# Changing a minibinder against a DUF3347 protein

The starting design is an 84-residue minibinder that rests its first and third helices on a mostly helical face of the target, a DUF3347 domain-containing protein from Algoriphagus sp. All structures and binding outcomes here are computed predictions, not measurements.

Target: GMAMPVSNTSATASPELISQDAKNELKPLFDSYFELKDALTKDELTASLSSAGKMQSIISKVDMSKFKGESHMSWMRYEDNLKTHLDKFVEQKSLEEVRKSFLNISDEMVAMAEKFHPYPSKIFVQHCPMADSNRGADWLSLEEKIVNPYFGEAMLTCGEVTKTIQN

Starting design: NLTPEEREERRFKRYRRIWNLFKRLKREAEERVEAVTDEDLDDLLAELEAMPAETELDRAFAEMAREKLEELRREIRRRRRRQQ

Target residues are always marked as such, and all others belong to the binder. This matters because each chain has an M64 and a K68.

On helix 1, W19 lies against target M64, M76 and D80 and hydrogen-bonds to target E79, while K23 and K26 form salt bridges with target E79 and D80, respectively. On helix 3, L57, A60, F61 and M64 gather around target M73, and K68 reaches target D80 and N81.

## Round 1

Q: On helix 1, I18 has no lasting target contact, and K23 pairs with target E79. What does I18R/K23R do?

A: Predicted affinity falls, and the variant has no reliable pose. Arginine could in principle keep the salt bridge, so the charge replacing I18 may be disturbing the binder itself, but the two changes cannot be separated.

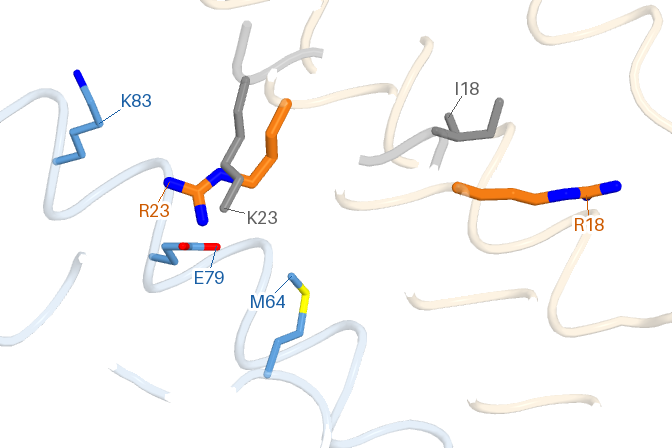
I18R/K23R overlaid on the earlier pose near target M64, E79 and K83, with old side chains gray, new ones orange and target residues blue. In every panel, a dashed line is a polar contact in that particular model; a bond that most other predictions lack is treated as absent in the text.

## Round 2

Q: E8 grazes target K68, R11 has no regular partner, and L57 rests on target G69 and M73. How does E8L/R11W/L57F fare?

A: It is a poorer predicted binder, and its placement is uncertain. Simply adding hydrophobic bulk around this end of the interface does not appear to help.

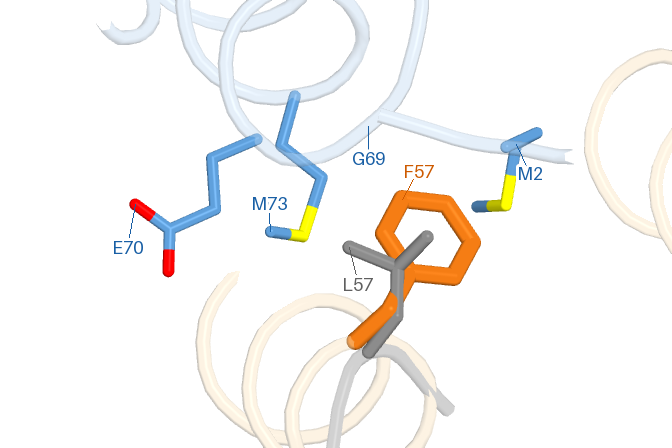
L57F overlaid on the earlier pose near target G69, E70 and M73.

## Round 3

Q: F22 lies against target D80, and A60 against target M73. What follows from F22M/A60V?

A: The pair is predicted to weaken binding and yields no dependable pose. Methionine gives up a flat, rigid ring, while valine is bulkier than alanine and less suited to a helix. Either could be responsible.

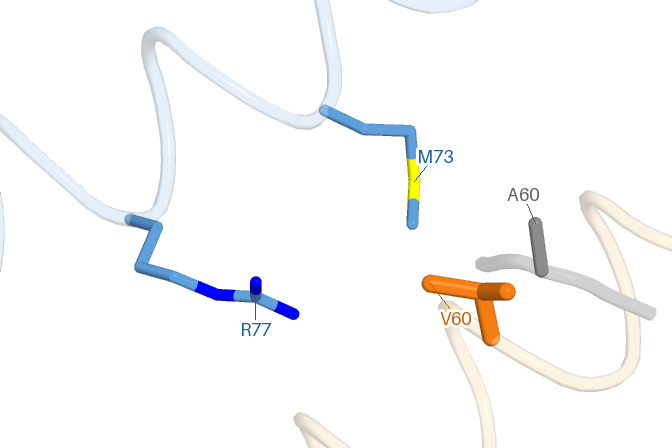
A60V beside target M73 and R77.

## Round 4

Q: E67, on helix 3, only brushes target R77. What happens when E67R reverses its charge?

A: The change is predicted to be damaging, so the starting design remains the best design so far. No clear pose emerges, but repulsion between the new arginine and target R77 is a plausible cause.

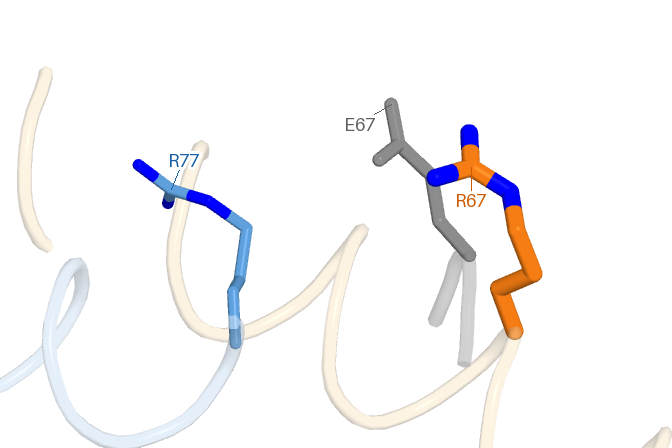
E67R beside target R77.

## Round 5

Q: On helix 1, R16 leans on target M64, while E30 pairs with target K83 but sits near the like charge of target D87. What does R16N/E30Y do?

A: Predicted affinity rises, and both changes carry forward. N16 only skims target M64, H72 and M76, Y30 skims target T84, and W19 loses contact with target M64. These light contacts hardly explain the gain, though removing an acid near target D87 may contribute.

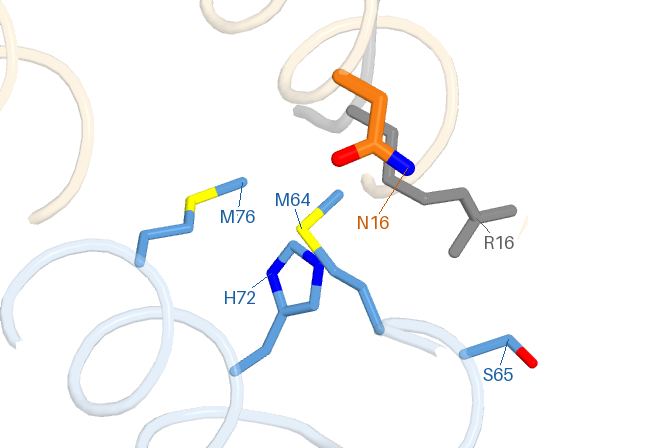
R16N among target M64, S65, H72 and M76.

## Round 6

Q: F12 now contacts target M64, S65 and H72, F22 meets target D80, and E67 forms a salt bridge with target R77. How does F12L/F22M/E67R compare?

A: It is a far poorer predicted binder and cannot be placed reliably. E67R, already unfavorable alone, probably turns attraction into repulsion, and losing the aromatic rings may add to the cost.

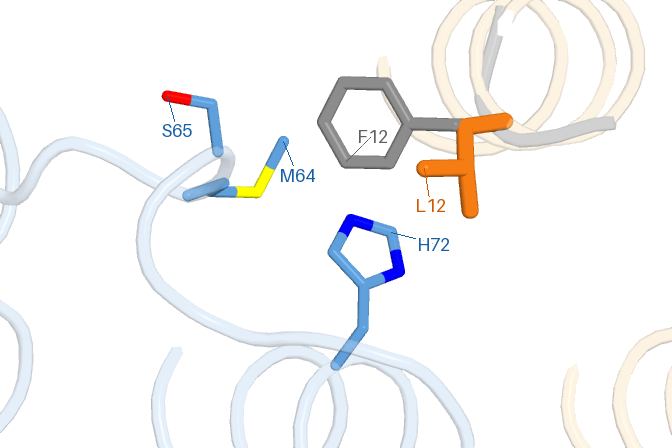
F12L overlaid on the earlier pose near target M64, S65 and H72.

## Round 7

Q: N16 lightly touches target M64, H72 and M76. K68 forms a salt bridge with target D80 and a hydrogen bond with target N81. What comes of N16R/K68L?

A: Predicted affinity falls sharply, leaving no trustworthy pose. N16R restores the starting residue, so K68L is the likelier cause: a leucine side chain can make neither of lysine's polar interactions.

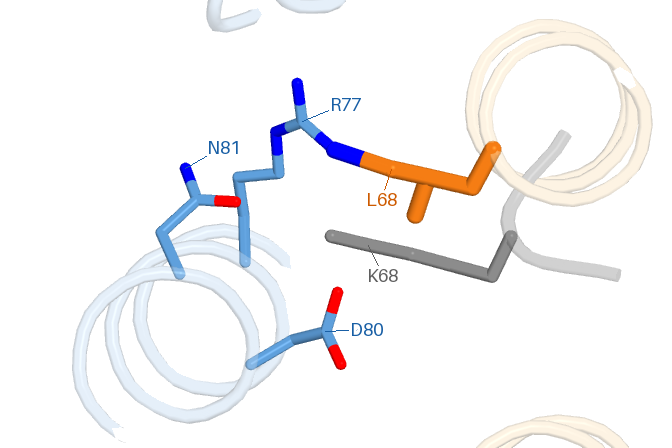
K68L beside target R77, D80 and N81.

## Round 8

Q: On helix 3, L57 now lies on target G69 and E70, and F61 on target M73 and M76. What is the effect of L57M/F61Y?

A: It is predicted to weaken binding. M57 contacts target G69 and M73, and Y61 keeps the old ring's partners, so the contacts offer no clear explanation. Tyrosine's hydroxyl may be poorly accommodated beside the methionines.

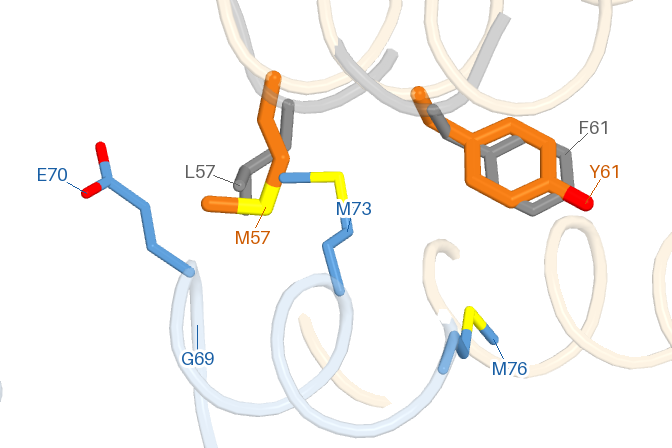
L57M/F61Y with target G69, E70, M73 and M76.

## Round 9

Q: W19 covers target M76 and D80 and hydrogen-bonds to target E79, while F22 also meets target D80. How does W19Q/F22V turn out?

A: It is predicted to be severely damaging, with no credible pose. Both replacements are smaller, which probably strips packing surface from the middle of the interface. The share due to each is unknown.

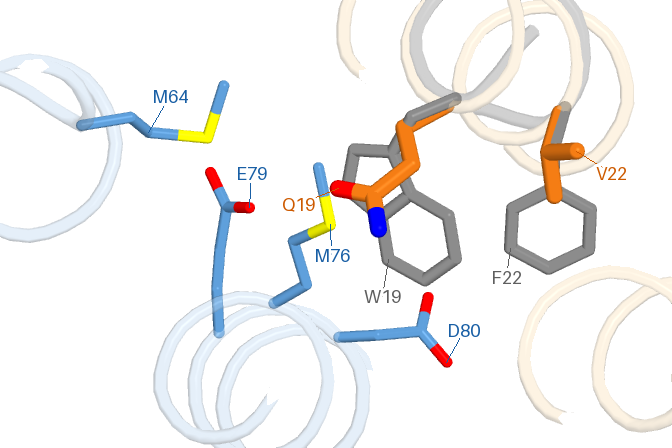
W19Q/F22V overlaid on the earlier pose near target M64, M76, E79 and D80.

## Round 10

Q: With F22 against target D80 and K23 paired with target E79, what does F22L/K23R do?

A: Predicted affinity falls. R23 keeps the salt bridge and lies against target E79, and Y30 gains contact with target D87, but L22 no longer holds onto the target. Losing the ring is the likelier cost, since leucine has a shorter reach.

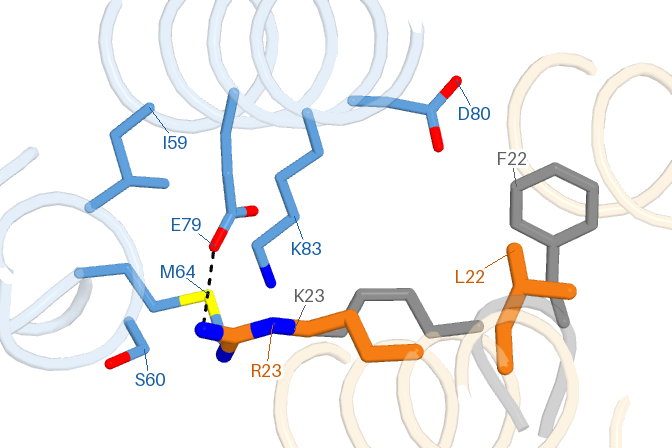
F22L/K23R with target M64, E79, D80 and K83.

## Round 11

Q: F12 sits on target M64, S65 and H72, N16 grazes target M64, H72 and M76, and K23 pairs with target E79. How does F12H/N16R/K23R fare?

A: It is a better predicted binder and becomes the best design so far. H12 contacts target K68 and H72 and hydrogen-bonds to the backbone of target G69. R16 lies on target M64 and H72, E9 gains a salt bridge with target K68, and R23 only brushes target K83. A polar ring may suit the target's loop while arginine fills the space beside it, but no single change can take the credit.

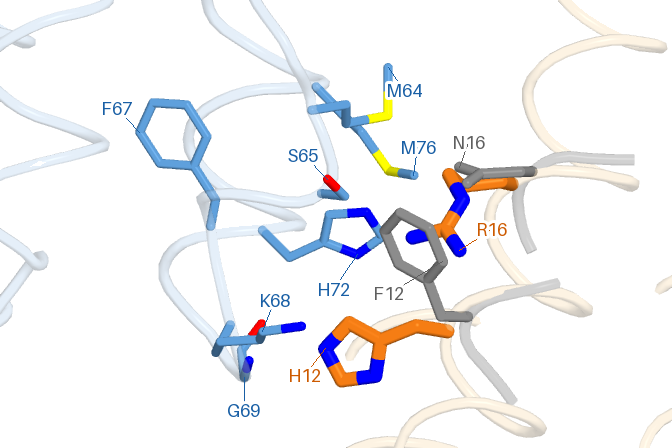
F12H/N16R with target M64, S65, K68, G69 and H72.

## Round 12

Q: K68 still pairs with target D80 and hydrogen-bonds to target N81. What does K68L do alone?

A: It is predicted to weaken binding greatly, and the pose becomes uncertain. This supports the suspicion from round 7: this polar patch appears to need lysine's charged, hydrogen-bonding tip.

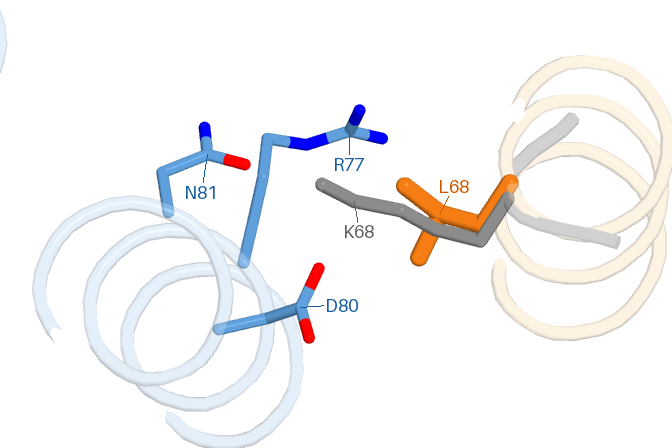
K68L overlaid on the earlier pose near target R77, D80 and N81.

## Round 13

Q: Y30 rests on target T84, while the loop residue T55 has no consistent target contact. What follows from Y30R/T55V?

A: The pair is predicted to be advantageous and is kept. R30 lies against target D87 and forms salt bridges with target D87 and E91, while V55 stays off the interface. H12 adds packing with target G69 and a hydrogen bond to target H72, and R16 reaches target S65. A positive charge facing these acids is the likeliest reason, although T55V could act indirectly.

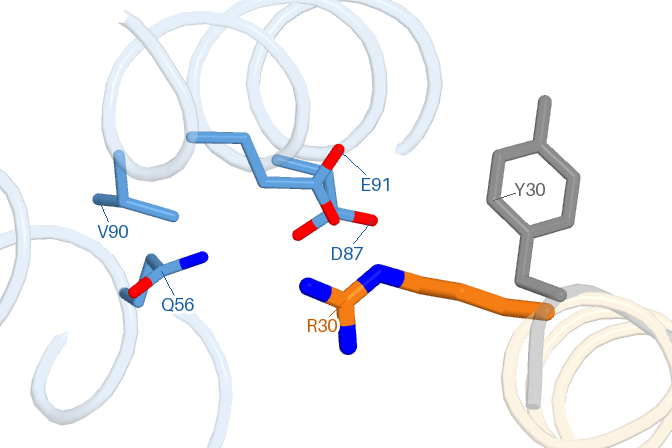
Y30R near target D87, V90 and E91, with the earlier binder overlaid on the new pose.

## Round 14

Q: R30 pairs with target D87 and E91, M64 nestles among target M73, M76 and R77, and K68 engages target D80 and N81. What does R30N/M64E/K68H do?

A: Predicted affinity falls steeply, and no reliable complex emerges. Salt bridges are probably lost at positions 30 and 68, and glutamate would bring charge against the target's methionines. Any of these could contribute.

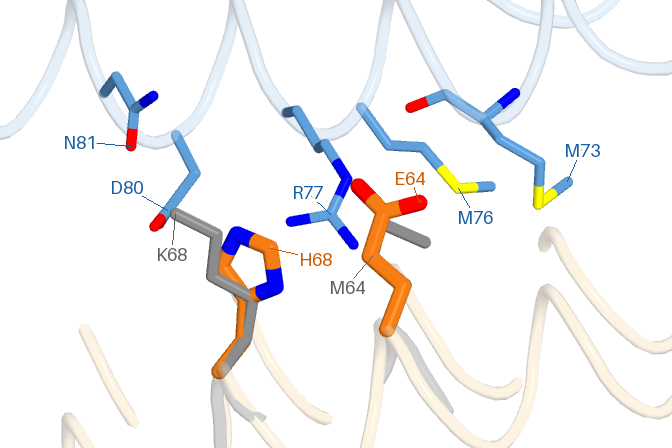
M64E/K68H overlaid on the earlier pose near target M73, M76, R77, D80 and N81.

## Round 15

Q: L57, early in helix 3, touches target G69, E70 and M73. How does L57E compare?

A: It is predicted to strengthen binding and carries forward. E57 merely grazes target G69. H12 loses its hydrogen bonds to the target G69 backbone and target H72, which now bond to E8 and R16, respectively. Glutamate's own contact does not explain the gain; it may favor a small shift in how helix 1 sits.

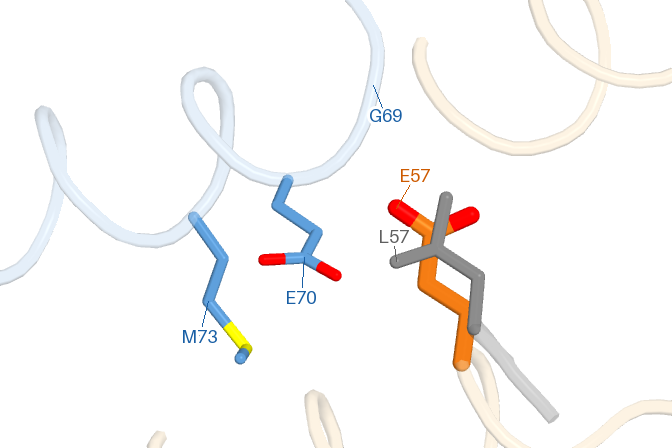
L57E beside target G69, E70 and M73.

## Round 16

Q: Neither V33, in a loop, nor A65, on helix 3, keeps contact with the target. What is the effect of V33P/A65M?

A: The variant is a poorer predicted binder. Both new residues stay off the interface, yet F61 gains contact with target M73 and K68 loses its hydrogen bond to target N81. Altered loop shape or helix packing may be responsible.

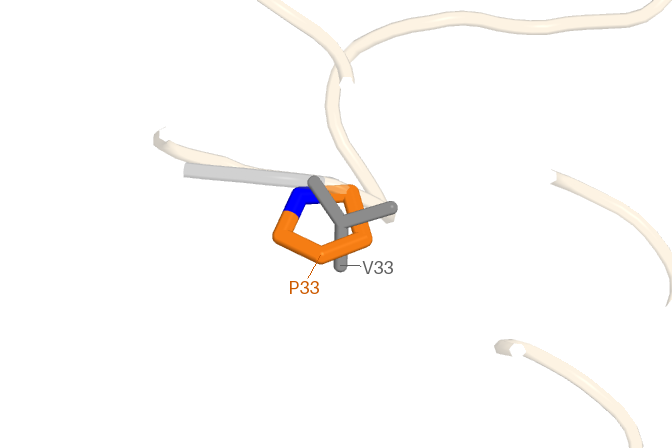
V33P, with no target residue near enough to show.

## Round 17

Q: I18 on helix 1 and L48 on helix 2 also lack regular target partners. How does I18R/L48V fare?

A: It is predicted to be highly damaging, with no settled pose. These hydrophobic residues may support the binder's fold. Both variants containing I18R lose predicted affinity, but neither isolates it.

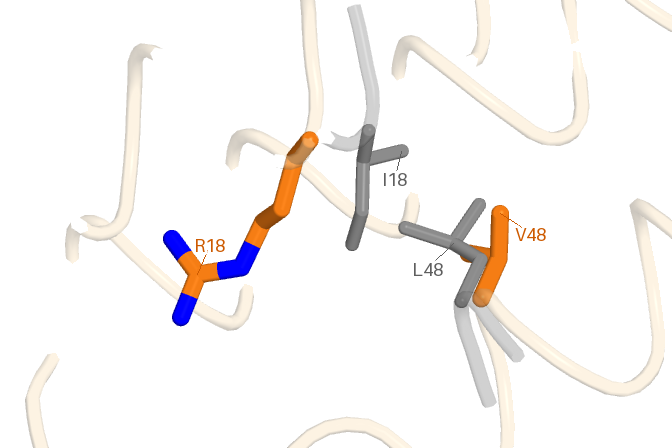
I18R/L48V overlaid on the earlier pose, with no target residue nearby.

## Round 18

Q: A65 sits outside the interface. What does A65M do by itself?

A: Predicted affinity falls, so the change is dropped. M65 finds no target partner, while R30 gains a hydrogen bond to the backbone of target D87 and F61 meets target M73. Those contacts do not explain the loss, though the larger side chain may crowd the binder's own helices, here and in round 16.

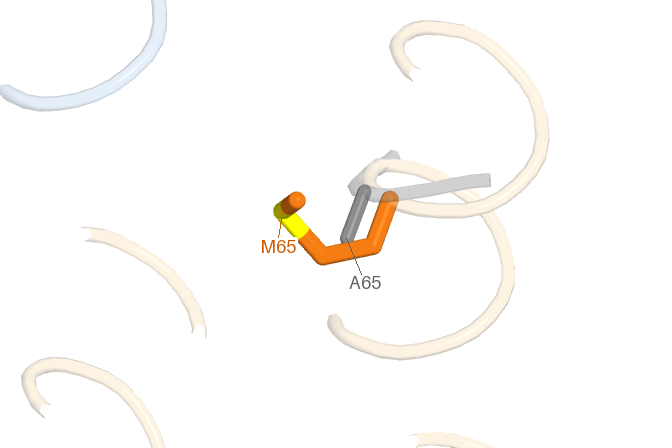
A65M, with no target residue close enough to draw.

## The final design and what the target wants

The best design overall comes from round 15 and is a far better predicted binder than the start, with a confidently modelled interface. It carries F12H/K23R/E30R/T55V/L57E, and position 16 is back to arginine.

Final design: NLTPEEREERRHKRYRRIWNLFRRLKREARERVEAVTDEDLDDLLAELEAMPAEVEEDRAFAEMAREKLEELRREIRRRRRRQQ

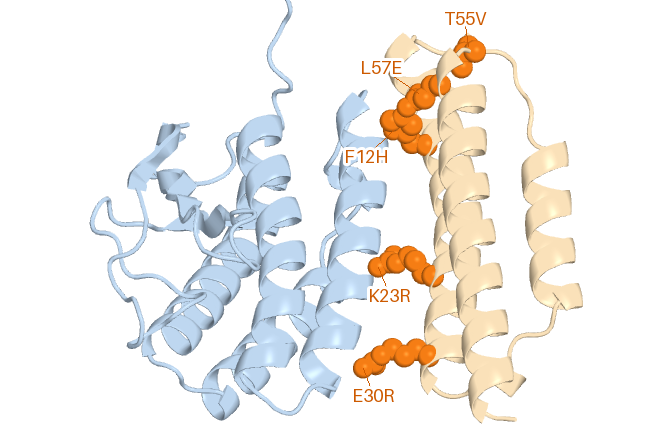
The final complex, with the target pale blue, the binder pale orange and side chains that differ from the start as orange spheres.

The predictions favor positive side chains along the target's acidic helical face. The clearest case is K68, which engages target D80 and N81. In the final model, R23 also pairs with target E79, K26 with target D80, and R30 with target D87. Charge preference is local, however: beside target R77, position 67 does better with glutamate than arginine.

At the center, they favor keeping aromatic W19 and F22 over target D80, with W19 also reaching target M64 and M76, and hydrophobic A60, F61 and M64 on the patch formed by target M73 and M76. This evidence comes from combined changes, so individual contributions remain uncertain.

Around the loop bearing target K68 and G69, the favored design is more polar, with E8, E9, H12 and E57, while R16 spans target M64, S65 and H72.

The predictions argue against removing the charge of K68, shrinking the central rings, or adding hydrophobic bulk near that loop. Away from the interface, they favor keeping A65 small and, less certainly, I18 hydrophobic.